The target is the regulatory chain of aspartate carbamoyltransferase: MSELKVKAIKDGTVIDHIPAGKGLKVIDILHLNRSNGVLLLASNVESGKLGRKDIVKVEDRFLDEDEVNRIALIAPSATVNIVKDYRVVEKFKVRIPDEITGILRCANPNCVSNHEYTVPRFHVLSRNPLKVRCHYCERTMEGEEITNNL

The starting design is a 91-residue minibinder: DEEWKDFFKRFQELLEKKKGYIPEIKVVEDLEISKKMLEEIVKRVGDRPLFMIIEKNRLILMISNPDDKNEDFNEILRALIDAFIDDDDDD

Folding the sequences together gives this model.
Amino acid sequence: MSELKVKAIKDGTVIDHIPAGKGLKVIDILHLNRSNGVLLLASNVESGKLGRKDIVKVEDRFLDEDEVNRIALIAPSATVNIVKDYRVVEKFKVRIPDEITGILRCANPNCVSNHEYTVPRFHVLSRNPLKVRCHYCERTMEGEEITNNL
Amino acid sequence: DEEWKDFFKRFQELLEKKKGYIPEIKVVEDLEISKKMLEEIVKRVGDRPLFMIIEKNRLILMISNPDDKNEDFNEILRALIDAFIDDDDDD
């Protein structure tokens, strides 16, 4: 198969090393299905690092670090490649930002952020182990409290 | 896009050279492609590798055949994935 030649997509973003099964969630969180360009998903493919992984590629969309870090809780292993003129011009790993917005719900049912008009916001207290504090009610969350509220 | 059509034709020709093994290719058109639809497709495919090209009103779906003992096909599928997806496992 070394003779199979395919033109790469000229401009866009490739998100690699997504844990298998999380690719559709990545597309959802980053709103990639709203782009006018072509979106590609390779699901449950072989990975040396992960055993199995998902890969997402979107044409004509250039994600920056702040955007892609929104998936850090579900895809901490993800790497991002920015492609311009058929070349990778920037490569970086997803990292957990100092503040997490939008993807995590507060475990306190009385928190104002659990009502429809407030975007959830959390401050990261530590990354290993991961601990966060809600911006609004100051509830701290760790472990299963985080994973059960994604 | 003429490049995608030409690619799939060439890919199918190479698979036919490998004793007629052709991946399953499905095209869905004239339907709004929703998150729920994509989730159901991934669920039904299970643990088989899946390659999807998603446009606003068109979905192209390519999956391996259920029998993964054909090493020639696995090489072809991996080359296809590598050509469309920049796979860097060293990171």

The binder's second strand pairs with the target strand running from Leu39 to Ser43. On one side, its second helix meets target Leu24 and Asp28. On the other, its third helix covers target Leu40, Val45 and Ile55, then gives way to an acidic tail. All structures and outcomes here are computed, not measured.

## Asp87 to Asn, Asp88 to Glu

In the binder's tail, Asp87 forms a salt bridge with target Lys53 but sits near the like-charged Asp16. Binder Asp88 pairs with target Lys91, and its backbone hydrogen-bonds to Asp16.

On this prediction, the replacements would weaken binding, so the starting design remains the incumbent. The mutant cannot be placed reliably, leaving no contacts to explain why.

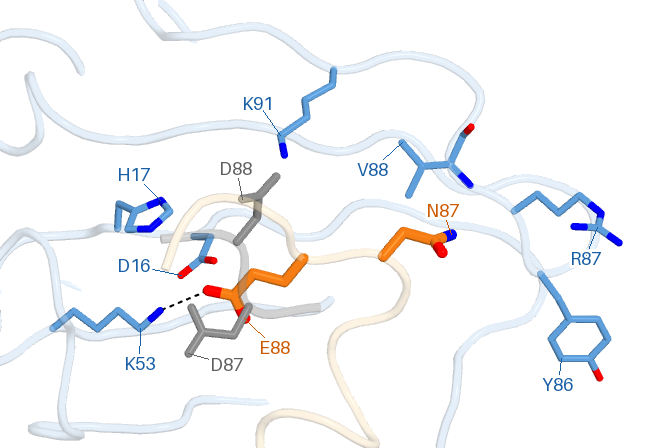
Asp87 to Asn and Asp88 to Glu, with old side chains gray, new ones orange, and target residues including Asp16, Lys53 and Lys91 blue. These views use one predicted model apiece and draw its polar contacts as dashes; only those that persist from model to model count as bonds in the text.

## Ile85 to Phe, Asp91 to Asn

Ile85, in the binder's third helix, rests against target Val14, Ile55 and Lys57. The terminal Asp91 has no steady partner.

This pair likely favors complex formation, and both replacements are kept. Phe85 touches target Leu40, Ile55, Val56 and Lys57, while Asn91 stays free. The larger ring may fill this mostly hydrophobic patch better, though it is not tested alone.

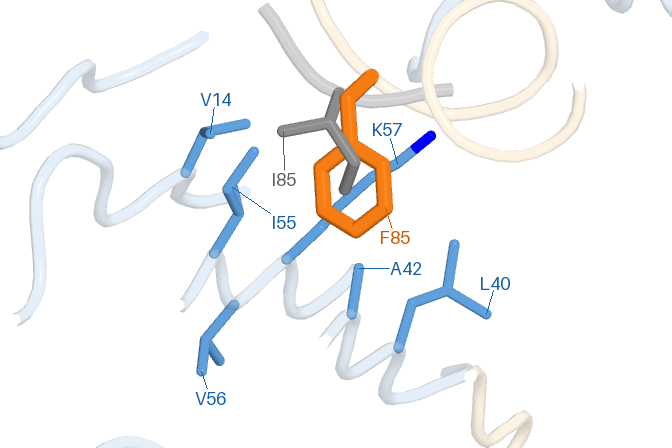
Ile85 to Phe among target Val14, Leu40, Ile55, Val56 and Lys57.

## Pro49 to Thr, Phe51 to Leu

Binder Pro49, just before the pairing strand, touches target Asn44. Phe51, within that strand, touches target Ala42.

Evaluated together, the replacements help predicted binding and join the incumbent. Thr49 hydrogen-bonds to the backbone of target Asn44, while Leu51 only grazes the target strand. The new bond, which proline's side chain cannot make, may secure the end of the pairing, but either replacement could be responsible.

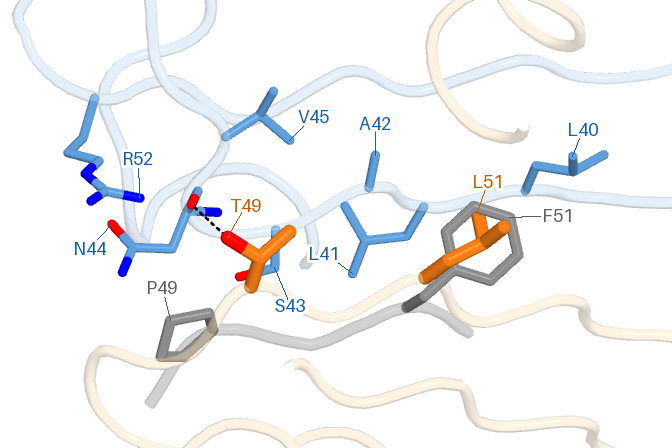
Pro49 to Thr and Phe51 to Leu beside target Leu40 through Val45.

## Asp89 to Ala, Asp90 to Asn

Binder Asp89 has no steady contact. Its neighbor Asp90 hydrogen-bonds to target His17 and Ser47 and forms a salt bridge with Lys53.

The computed call on this pair: worse. The binder shifts, Ala89 stays unengaged, and Asn90 merely brushes target Lys91. Removing negative charge probably loosens the tail's hold.

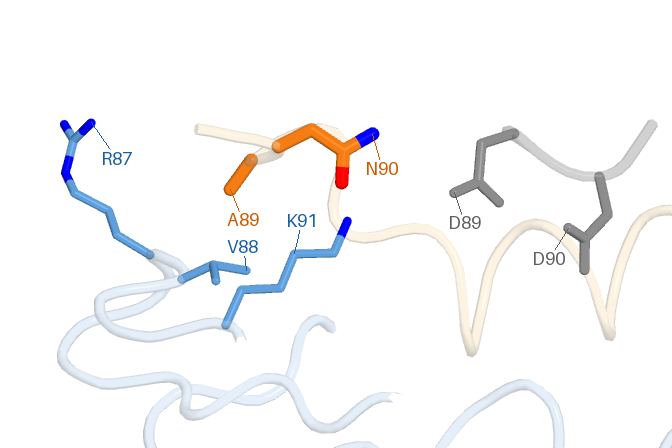
Asp89 to Ala and Asp90 to Asn near target Arg87, Val88 and Lys91, with the old binder overlaid on the new pose.

## Leu50 to Ile, Asp88 to Phe

Binder Leu50 lies against target Ser43, their backbones hydrogen-bonded. Asp88 has no steady partner in this incumbent.

As modelled, these replacements would make binding weaker. Ile50 keeps the same contacts, and Phe88 reaches target Val14, Asn81, Val83 and Val88, but binder Asp90 loses its bond to target Ser47. The ring may draw the tail away from polar partners, or isoleucine may fit less well.

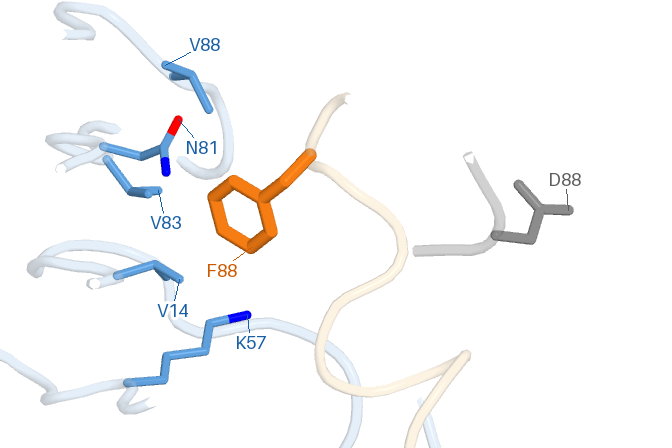
Asp88 to Phe near target Val14, Asn81, Val83 and Val88, with the old binder overlaid on the new pose.

## Lys35 to Ile, Ala79 to Ser

Lys35, in the binder's second helix, forms a salt bridge with target Asp28. Ala79, in the third, touches target Met1.

The pair likely leaves complex formation about the same, and the incumbent stays. Ile35 lies against target Asp28 and Asn33, and Ser79 hardly reaches Met1. New packing may offset the lost charge pair.

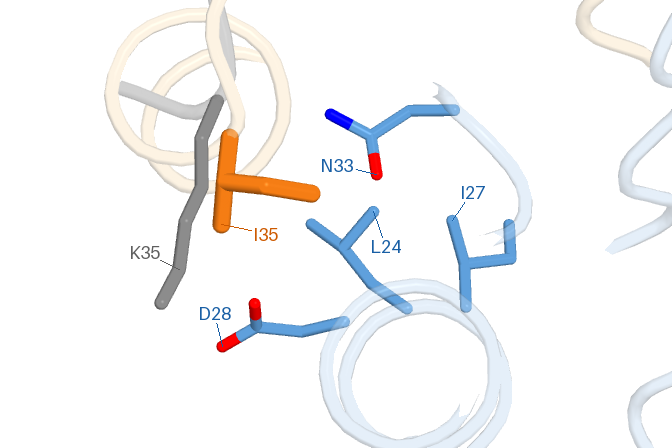
Lys35 to Ile beside target Leu24, Ile27, Asp28 and Asn33.

## Leu50 to Asn, Ile54 to Trp

Binder Leu50 and Ile54 hold opposite ends of the strand pairing, at target Ser43 and Leu39 respectively.

When evaluated, the replacements hurt predicted binding. Both backbone bonds survive, and Trp54 touches target Asn33 as well as Leu39, but Asn50 no longer nestles against target Ser43. Lost packing or tryptophan's bulk could be the cost.

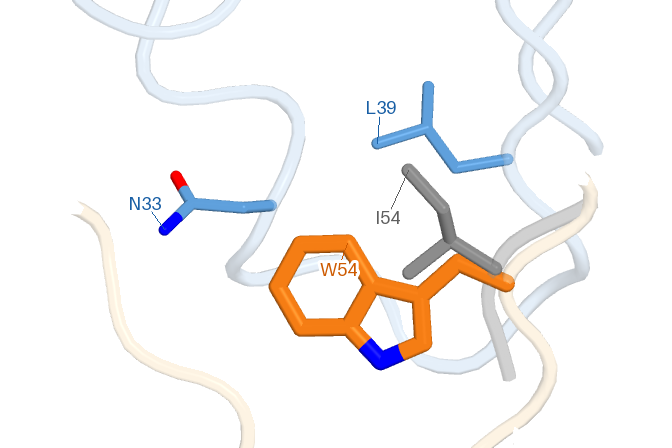
Ile54 to Trp beside target Asn33 and Leu39.

## Val42 to Gln, Ile81 to Met

Val42, in the binder's second helix, touches target Leu24. Ile81, in the third, touches target Ala42 and Val45.

The predicted call: better, and this mutant becomes the incumbent. Gln42 keeps its contact, while Met81 spans target Val45 and Ile55. The binder shifts, and its Ile33 backbone gains a hydrogen bond to target Asn33. Flexible methionine may suit the sheet better, though the two replacements cannot be separated.

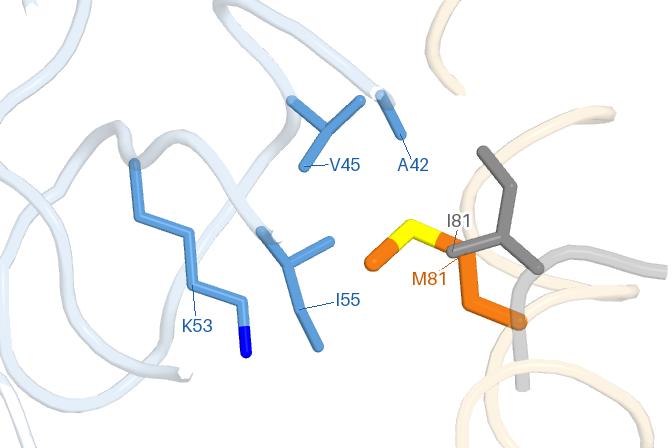
Ile81 to Met among target Ala42, Val45, Lys53 and Ile55.

## Ile54 to Val, Asp88 to Phe

Binder Ile54 now touches target Asn33 and Leu39. Asp88 in the tail hydrogen-bonds to target His17 and pairs with Lys91.

On this prediction, the replacements would make binding far weaker. The shorter Val54 loses target Asn33, and Phe88 trades its polar partners for a largely hydrophobic patch around target Val14 as the binder shifts. Both mutants carrying Phe88 fare worse, suggesting this patch offers little reward.

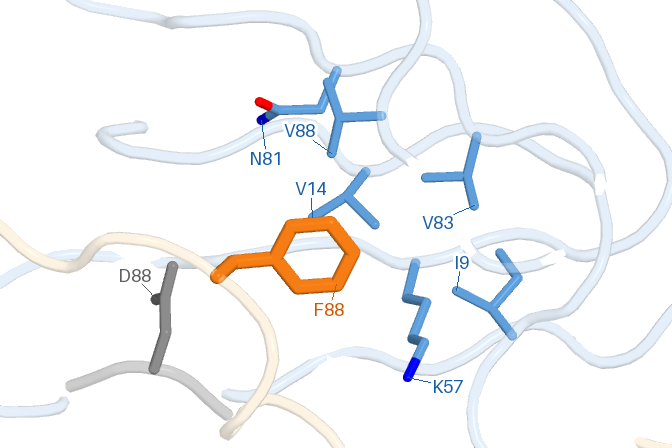
Asp88 to Phe near target Ile9, Val14, Val83 and Val88, with the old binder overlaid on the new pose.

## Leu50 to Ile, Asp87 to Glu

Binder Leu50 still pairs with target Ser43, while the tail's Asp87 now has no steady contact.

These replacements likely disfavor complex formation, and strongly. No dependable bound arrangement emerges, so contacts cannot explain why such conservative changes cost so much.

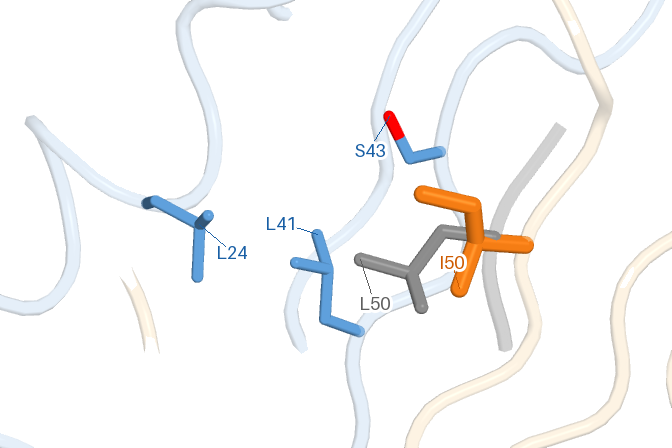
Leu50 to Ile near target Leu24, Leu41 and Ser43.

## Leu50 to Ile, Met52 to Leu

Binder Leu50 faces target Ser43. Two positions along, Met52 touches target Leu24 and Leu41 and pairs with the latter's backbone.

Evaluated together, the replacements greatly hurt modelled binding. The backbone bonds hold, but Leu52 misses target Leu24, and salt bridges to target Asp28 and Arg52 disappear. Methionine's reach may matter, although Ile50 is also a recurring suspect.

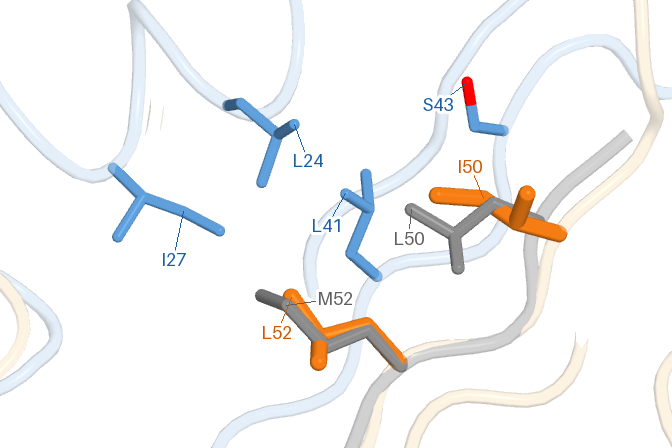
Leu50 to Ile and Met52 to Leu beside target Leu24, Ile27, Leu41 and Ser43.

## Met52 to Phe, Arg78 to Asp

Binder Met52 spans target Leu24 and Leu41. Arg78, in the third helix, rests against target Glu46, near the like-charged Lys53.

The computed call: far worse. Phe52 keeps both leucines, but Asp78 finds no partner, and the shifted binder loses contacts at its Glu71 and Asn74. Target Glu46 may repel the new acid, or the rigid ring may fit poorly.

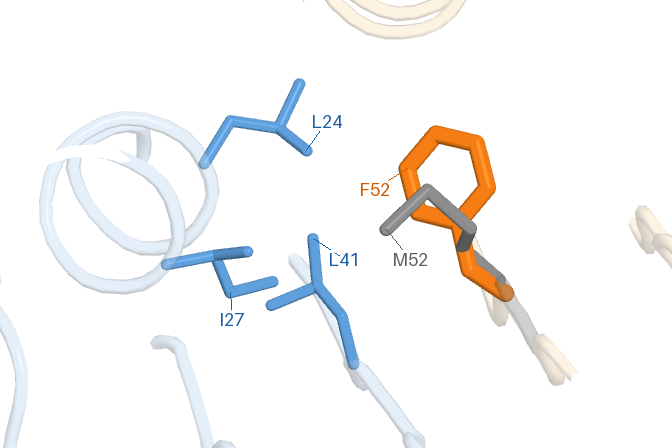
Met52 to Phe beside target Leu24, Ile27 and Leu41.

## Leu38 to Val, Arg78 to His

Leu38, in the binder's second helix, touches target Asp28, while binder Arg78 touches target Glu46.

As predicted here, the pair would make binding much weaker. The binder shifts, Val38 meets target Leu24 instead, and His78 is unengaged. Binder Lys35 also loses its salt bridge. The shorter side chains may unsettle both helices.

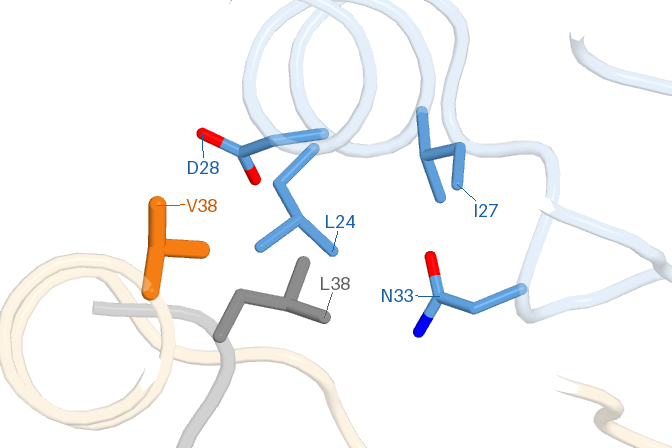
Leu38 to Val near target Leu24, Ile27, Asp28 and Asn33.

## Met52 to Phe, Asp90 to Gln

Binder Met52 lies against target Leu24 and Leu41, while the tail's Asp90 now only skims target Gly48.

This pair likely disfavors complex formation by a wide margin. Its placement is too uncertain to read contacts from, though a second poor result with Phe52 casts suspicion on the ring.

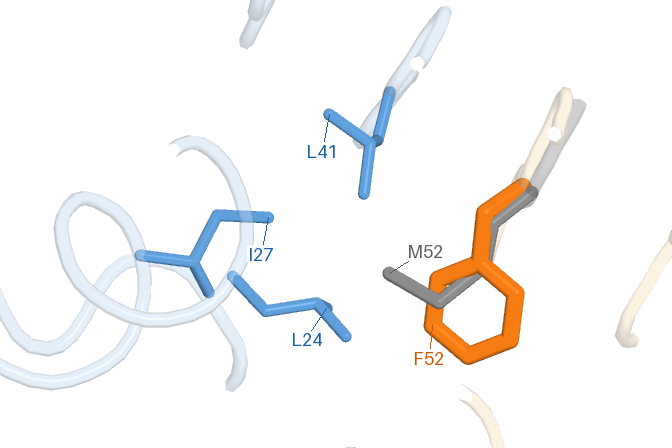
Met52 to Phe with target Leu24, Ile27 and Leu41.

## Lys35 to Arg, Ala83 to Gly

Binder Lys35 pairs with target Asp28, close to target Lys25. Ala83, in the third helix, lightly touches target Leu4 and Val6.

On evaluation, the replacements sharply hurt predicted binding. Arg35 still touches Asp28 but forms no salt bridge, Gly83 makes no steady contact, and the binder shifts. Since the earlier Ile35 mutant tolerates losing that bridge, glycine's tendency to loosen helices is a plausible cause.

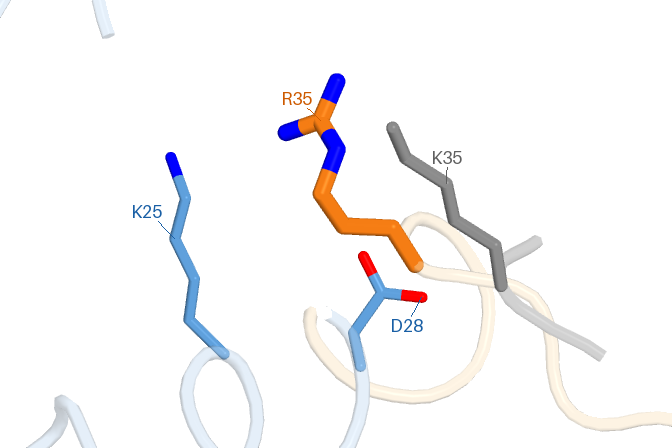
Lys35 to Arg beside target Lys25 and Asp28.

## What this target wants

The best design, predicted to bind far better than the start, carries Val42 to Gln, Pro49 to Thr, Phe51 to Leu, Ile81 to Met, Ile85 to Phe and Asp91 to Asn.

Its sequence is: DEEWKDFFKRFQELLEKKKGYIPEIKVVEDLEISKKMLEEIQKRVGDRTLLMIIEKNRLILMISNPDDKNEDFNEILRALMDAFFDDDDDN

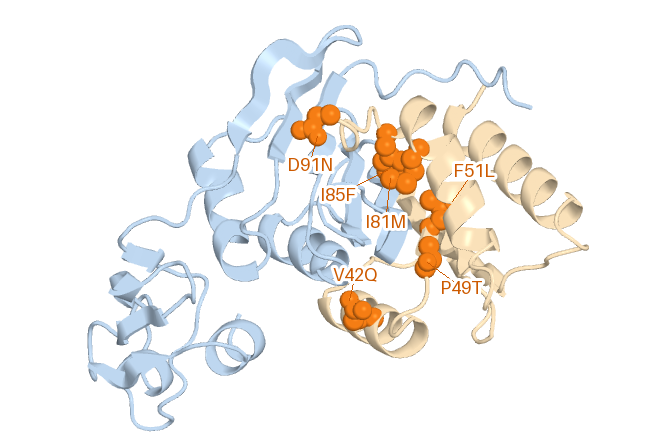
The final complex, with the target pale blue, the binder pale orange, and side chains that differ from the start as orange spheres.

The final interface is confidently modelled, but replacements come in pairs, so individual preferences remain inferences. The predictions favor a binder strand paired with target Leu39, Leu41 and Ser43 through hydrophobic Ile54, Met52 and Leu50, with Thr49 adding a hydrogen bond to target Asn44. Over the target's sheet, they favor flexible Met81 and aromatic Phe85, both reaching target Ile55.

At the edges, they favor binder Gln42 against target Leu24, a long basic Arg78 beside target Glu46, and an acidic tail, whose Asp88 and Asp89 pair with target Lys91 and Lys53. They argue against neutralizing the tail at positions 87 to 90, putting glycine in the third helix, or reshaping binder positions 50, 52 and 54, where even mutants with conservative replacements fare worse.